Designing a minibinder against a bacterial RNA 2',3'-cyclic phosphodiesterase

Target sequence: MRMANVRTFIAVNLGSSLHEKLAEVLEKFASSKASVKWVTPENAHLTLKFLGNVEESRLPDVSAACKRAVQGSKPVDIEVRAVGCFPTMKRPRVVWLGIQKGADELKELQHKVEAELERVGFPREDREFKAHLTIGRVKGQQGLSRLCQLIEAERGIFIGPMCVEKISIMKSQLRPAGPIYTELEAIPLE

Starting binder sequence: MTNKEKLIDALLFQLRIQGYDAQLEEVKQRLENGEDVDDVLDSSEFDEFSEESLDQVYYWAFGQ

Predicted structure:
Amino acid sequence: MRMANVRTFIAVNLGSSLHEKLAEVLEKFASSKASVKWVTPENAHLTLKFLGNVEESRLPDVSAACKRAVQGSKPVDIEVRAVGCFPTMKRPRVVWLGIQKGADELKELQHKVEAELERVGFPREDREFKAHLTIGRVKGQQGLSRLCQLIEAERGIFIGPMCVEKISIMKSQLRPAGPIYTELEAIPLE
Amino acid sequence: MTNKEKLIDALLFQLRIQGYDAQLEEVKQRLENGEDVDDVLDSSEFDEFSEESLDQVYYWAFGQ
């Protein structure tokens, strides 16, 4: 096949200044012995839009759309704070960190990314964007009661501040040990 | 919509837009045959449906 698909998403990666704190929190939650694939700090990110399988020939259109989307968008100071689960604490499947300061600015940025990508053929999501970082994906039932106790105890946890200065076009490759993420392009905010 | 209906809607949408056409048709058939969507999501054919794709299914269904 001459045209390959690239699993692509648009994201804000977790600033390296927050990696140590996230690693500490992940170690605490991992002490539950829950069957969870935890996200490494280096892989932690806030997804602005997941595109799925993108033909390689379309990546220049994705790049151009993202560059248009950031026009007029200044760097955003955010705070990574709070921990929760989807769908609920009674049956957790995804563990996430929240964004509080800067969430409205990120929503505006996300709307611009969504709009520009729609113009080049990527469907819009019809739900309201709520910024979050996935930190774990539950794979089984072991240890969930203890995990939920730990999450509840840390519900309001403060990970730290960071400045969002760019968005990244990311490639995802599946591996048994977890996904490998590669930054295809960094697009600075203005 | 119920939580199950939200999850089904999100799953089918994400399978379609991410190009998992074979899984999309299989999942439709399994749900039509009465399987619980949570059991479908836990099945082995979703081991290769990337972790971030399942994240998107749950986020799409339950994020506010």

All structures and binding outcomes here are computer predictions, and none was measured.

1. The first variant was F13→L + E51→D. Binder F13, in helix 1, only grazed target R124 and E125, while E51, in a loop, formed salt bridges with target K37 and R137. The variant was predicted to bind more weakly than the starting design, which remained the current lead. The model could not place it reliably. Aspartate's shorter reach may have strained the salt bridges, though F13→L could also have contributed.

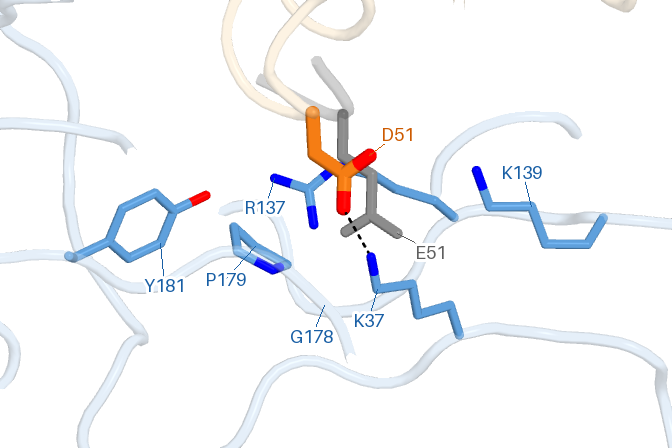
E51→D near target K37, R137 and K139, with the old side chain in gray, the new one in orange and target residues in blue. In every panel, a dashed line is a polar contact in that particular model; the description keeps to bonds found in a majority of the models.

2. Y58→E replaced a helix 4 tyrosine that rested against target R93 and V94. The substitution was predicted to be neutral and was not kept. E58 formed a salt bridge with R93, while binder D42 lost its own, so one charge partner may simply have replaced another.

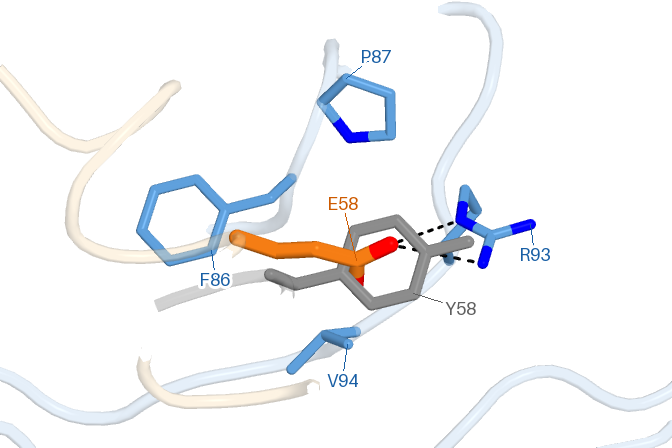
Y58→E with target F86, P87, R93 and V94.

3. In Q18→F + F49→Y, the helix 1 glutamine had lain against target F50 and G52, and the loop phenylalanine had no consistent contact. Predicted binding was essentially unchanged, and the current lead stayed. F18 covered the same residues as the glutamine, and Y49 only brushed target R7 and L174, so the new side chains apparently added little.

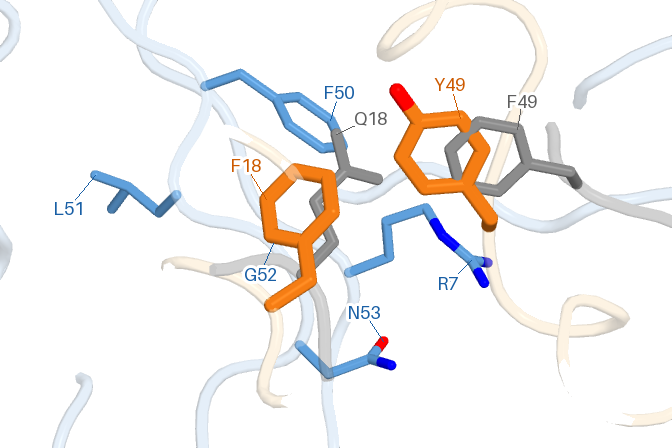
Q18→F + F49→Y near target R7, F50 and G52.

4. I17→S + Q18→F paired the same substitution at 18 with one at its neighbor, which had lightly touched target P123. This was computed to be neutral and was set aside. S17 made no lasting contact, while F18 lay along target F50, L51 and G52 and formed a backbone hydrogen bond with N53. Losses elsewhere, including binder S50's hydrogen bond to target R7, may have offset that.

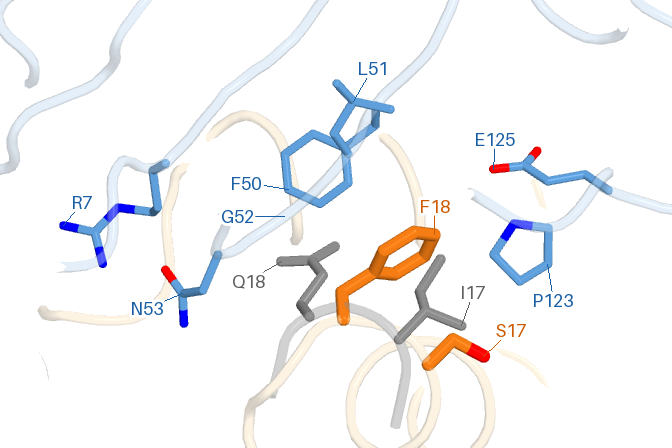
I17→S + Q18→F near target F50, G52, N53 and P123.

5. D42→G + Y59→E altered helices 3 and 4. D42 had formed a salt bridge with target R93, and Y59 had sat against target F86 and H132, hydrogen bonding to the K130 backbone. The pair was predicted to be deleterious and was dropped. No dependable complex emerged. Putting a charge against aromatic rings was a plausible cause, but so was trading a salt bridge for a helix-weakening glycine.

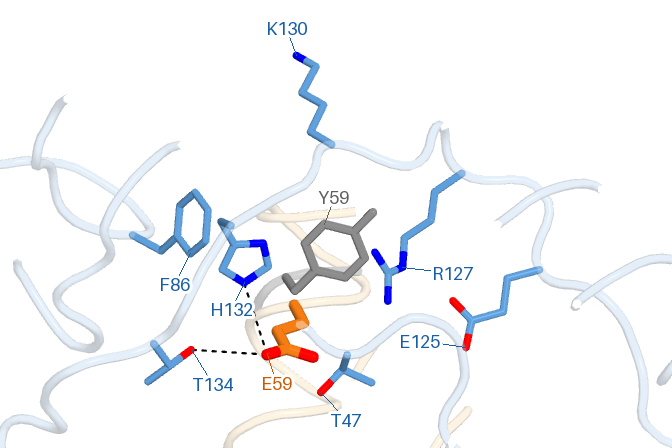
Y59→E with target F86, K130 and H132.

6. Next came E51→K + D55→L. Binder E51 had paired with target K37 and R137, and D55, in helix 4, had touched target T134 and also paired with R137. The variant was predicted to bind worse and was discarded. Its position on the target was uncertain. Removing both acids and adding a lysine probably turned attraction to this basic patch into repulsion.

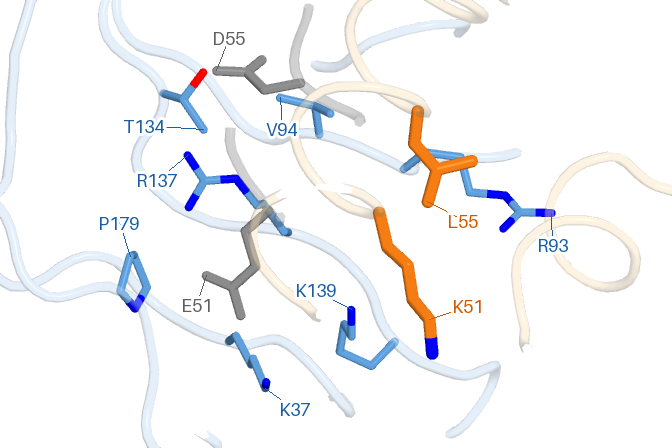
E51→K + D55→L, laid onto the earlier design's pose, near target K37, T134 and R137.

7. D55→K + Y59→N replaced an acid facing target R137 and the ring beside target F86 and H132. Binding was computed to be weaker, so the current lead held. The model found no convincing arrangement. Lysine would be expected to repel R137 and asparagine to cover less hydrophobic surface, but their effects could not be separated.

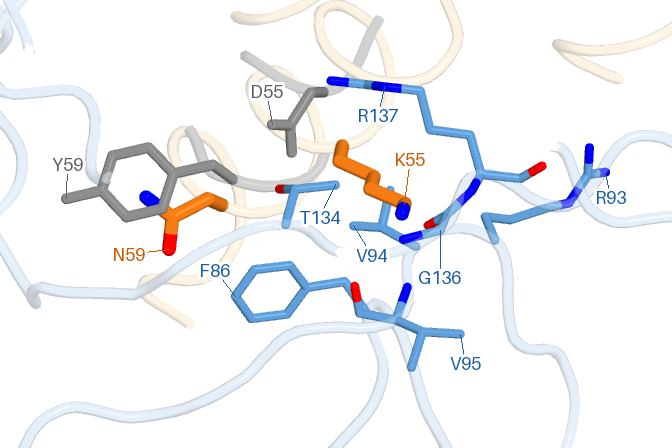
D55→K + Y59→N, laid onto the earlier design's pose, near target F86, T134 and R137.

8. F13→H + W60→Y changed two residues facing one target loop. F13 had skimmed target R124 and E125, while W60, in helix 4, had leaned on E125 and R127. This variant was predicted to bind more tightly and became the current lead. H13 hydrogen bonded to E125, Y60 hydrogen bonded to target D126, and binder D9 gained a salt bridge with R127. Rings with well-placed polar groups seemed to suit this charged loop, although neither substitution was tested alone.

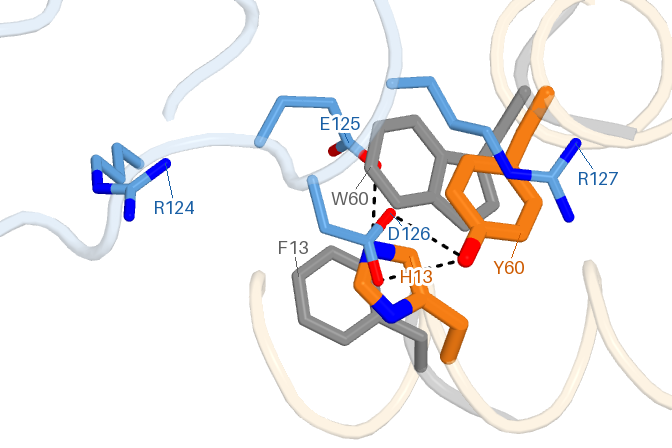
F13→H + W60→Y with target R124, E125, D126 and R127.

9. Q18→E put a charge on the side chain next to target F50 and G52. It made little difference to predicted binding and was not carried forward. E18 still touched F50 and gained a salt bridge with target R7, but the binder's D9 salt bridge and H13 hydrogen bond disappeared. The gains and losses may have canceled.

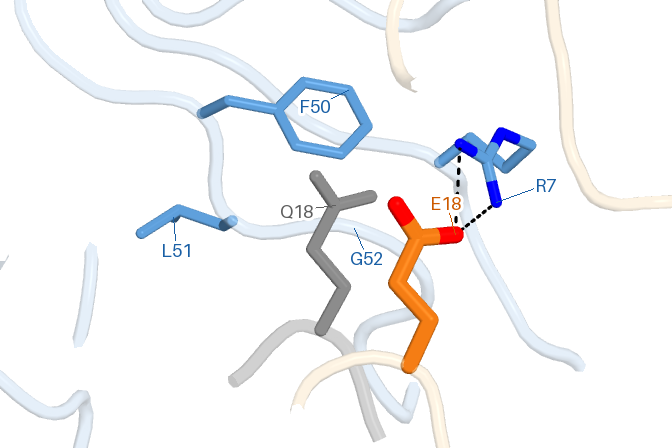
Q18→E with target R7, F50, L51 and G52.

10. Y58→D removed a ring that, in the current lead, contacted target F86, P87, R93 and V94. The substitution was computed to be unfavorable and was rejected. D58 formed a salt bridge with R93 and still touched V94, but no longer reached F86 or P87. Glutamate had been neutral in the starting design, so aspartate's shorter reach, its poorer fit in helices or the changed background may have mattered.

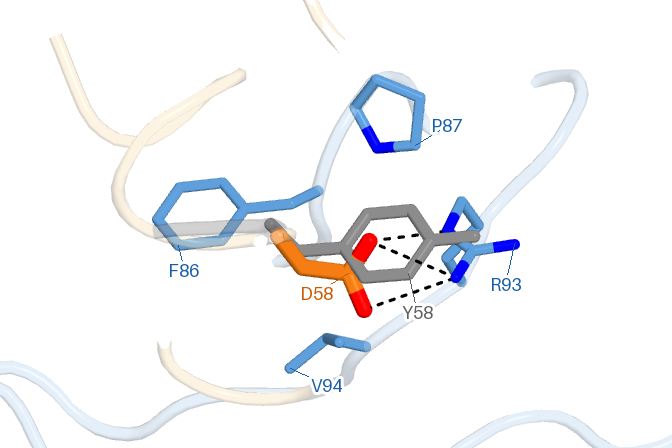
Y58→D with target F86, P87, R93 and V94.

11. In S50→N + Y59→D, the loop serine had been only loosely in contact with target R7 and L174, whereas Y59 had nestled among target F86, K130 and H132. The variant was predicted to bind far more weakly and was abandoned. It could not be docked with any certainty. Like variants 5 and 7, it put a smaller polar residue at 59, which suggested a need for the ring, though each carried a second substitution.

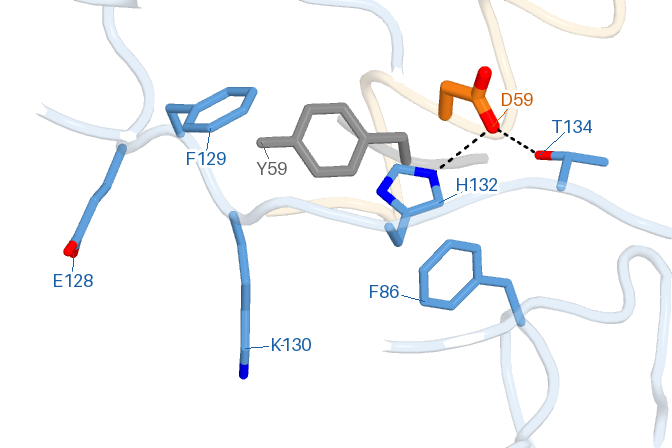
Y59→D with target F86, K130, H132 and T134.

12. S50→A + G63→A changed that same serine and a glycine just past helix 4 that had grazed target F86 and K130. The pair was predicted to be beneficial and became the current lead. The A50 backbone hydrogen bonded to target R7, and A63 settled against F86. Binder E52 also gained a salt bridge with R7, and binder I17 met target P123 and E125. The added methyl at 63 may have extended the hydrophobic contact, but either alanine could have been responsible.

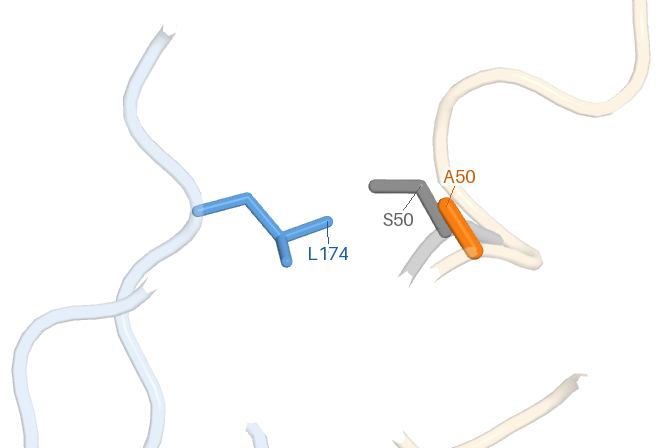
S50→A beside target L174.

13. Y59→F removed the hydroxyl from the ring that touched target F86, K130 and H132 and hydrogen bonded to the K130 backbone. Tighter binding was predicted, making this the current lead. F59 gave up the hydrogen bond, kept F86 and H132, and reached target W96. Without a hydroxyl to accommodate, the ring probably fitted better into this aromatic pocket.

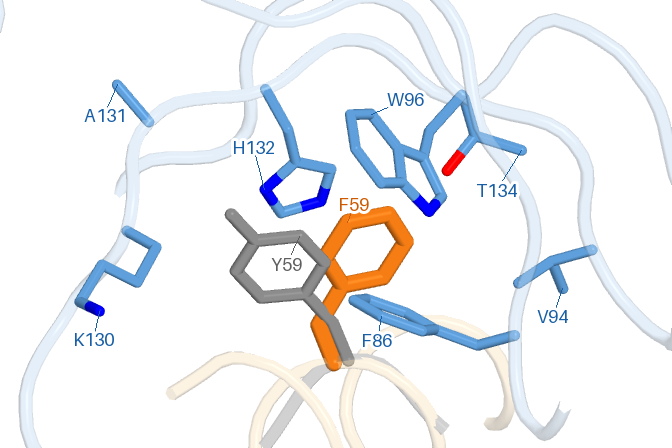
Y59→F with target F86, W96, K130 and H132.

14. Y20→Q replaced a loop residue with only glancing contacts to target R7, F50, G52 and N53. The variant was predicted to bind worse and was not kept. Q20 just brushed N53, while binder S53 lost its hydrogen bond to R7 and binder Q56 lost contact with F50. The tyrosine may have supported its neighbors, since its own contacts hardly explained the result.

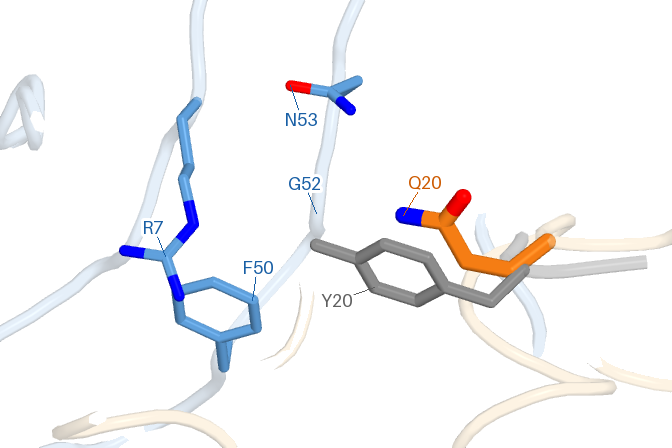
Y20→Q with target R7, F50, G52 and N53.

15. D9→H + S53→P altered a helix 1 acid paired with target R127 and a helix 4 serine that hydrogen bonded to target R7 and touched F50. The combination was computed to be unfavorable, leaving the current lead in place. H9 scarcely reached R127, and P53 touched R7 and F50 without the hydrogen bond. Binder E52 also lost its bonds to target R7 and S172. Weaker anchoring at either arginine could account for the outcome.

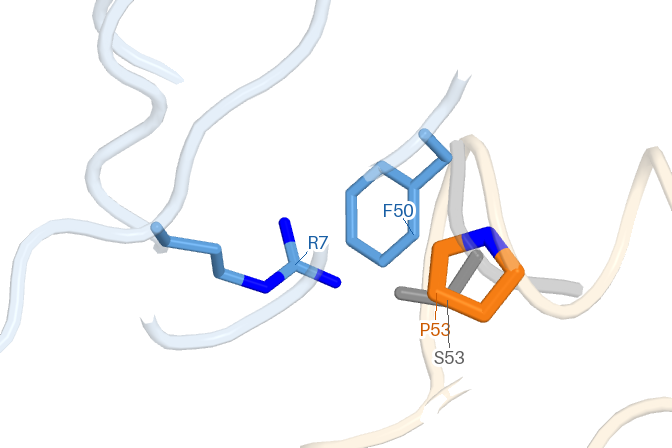
S53→P with target R7 and F50.

16. S53→A + F59→Y removed the hydroxyl bonded to target R7 and restored one on the ring beside target F86, W96 and H132. Weaker binding was predicted, and neither substitution was retained. A53 touched only target F50. Y59 regained its hydrogen bond to the target K130 backbone but lost F86 and W96. That agreed with variant 13, although losing the serine may have added to the cost.

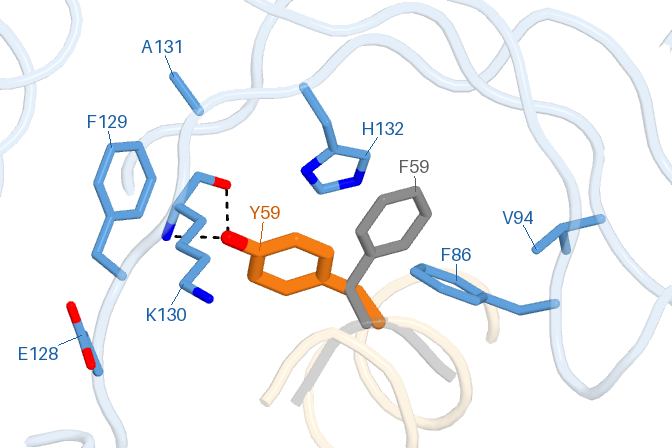
F59→Y with target F86, V94, K130 and H132.

17. H13→R lengthened a side chain that rested against target E125. It was predicted to be deleterious and was dropped. R13 formed salt bridges with target E125 and D126, but came close to the like-charged R127, and binder A50 and S53 lost their hydrogen bonds to target R7. Repulsion and those distant losses probably outweighed the new ion pairs.

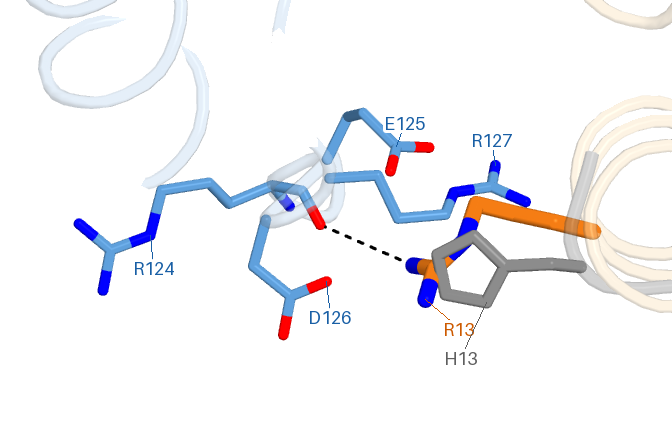
H13→R with target R124, E125, D126 and R127.

The best design overall was variant 13, carrying F13→H + S50→A + Y59→F + W60→Y + G63→A. It was predicted to bind far better than the starting design, with a confidently modelled interface.

Final binder sequence: MTNKEKLIDALLHQLRIQGYDAQLEEVKQRLENGEDVDDVLDSSEFDEFAEESLDQVYFYAFAQ

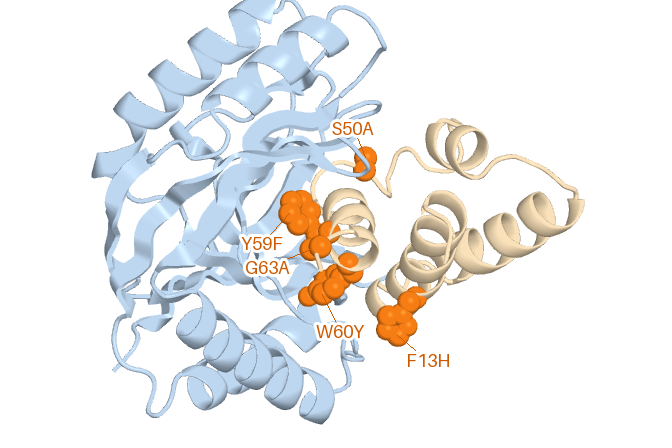
The final complex, with the target in pale blue, the binder in pale orange and side chains that differ from the start as orange spheres.

The predictions favored an interface carried by helix 4 and the loop before it. The clearest preference was for phenylalanine at binder position 59, against target F86, W96 and H132, with binder Y58, F62 and A63 covering the surface around target F86 and P87. Acids surrounded this core: binder E51 and D55 faced the target's basic patch around R137, D38 and D42 met target R93, and D9 met target R127. Target R7 was held by binder E52, the S53 hydroxyl and the A50 backbone, with Y20 possibly giving support. Along the target's E125 to R127 loop, the predictions favored binder H13 and Y60 together.

The predictions argued against arginine at binder position 13, glutamine at 20 and aspartate at 58. On the weaker evidence of paired substitutions, they also disfavored small polar residues at 59 and replacing E51, S53 or D55. Position 18 tolerated glutamine, glutamate or phenylalanine. A new salt bridge was not enough to improve predicted binding when other contacts were lost with it.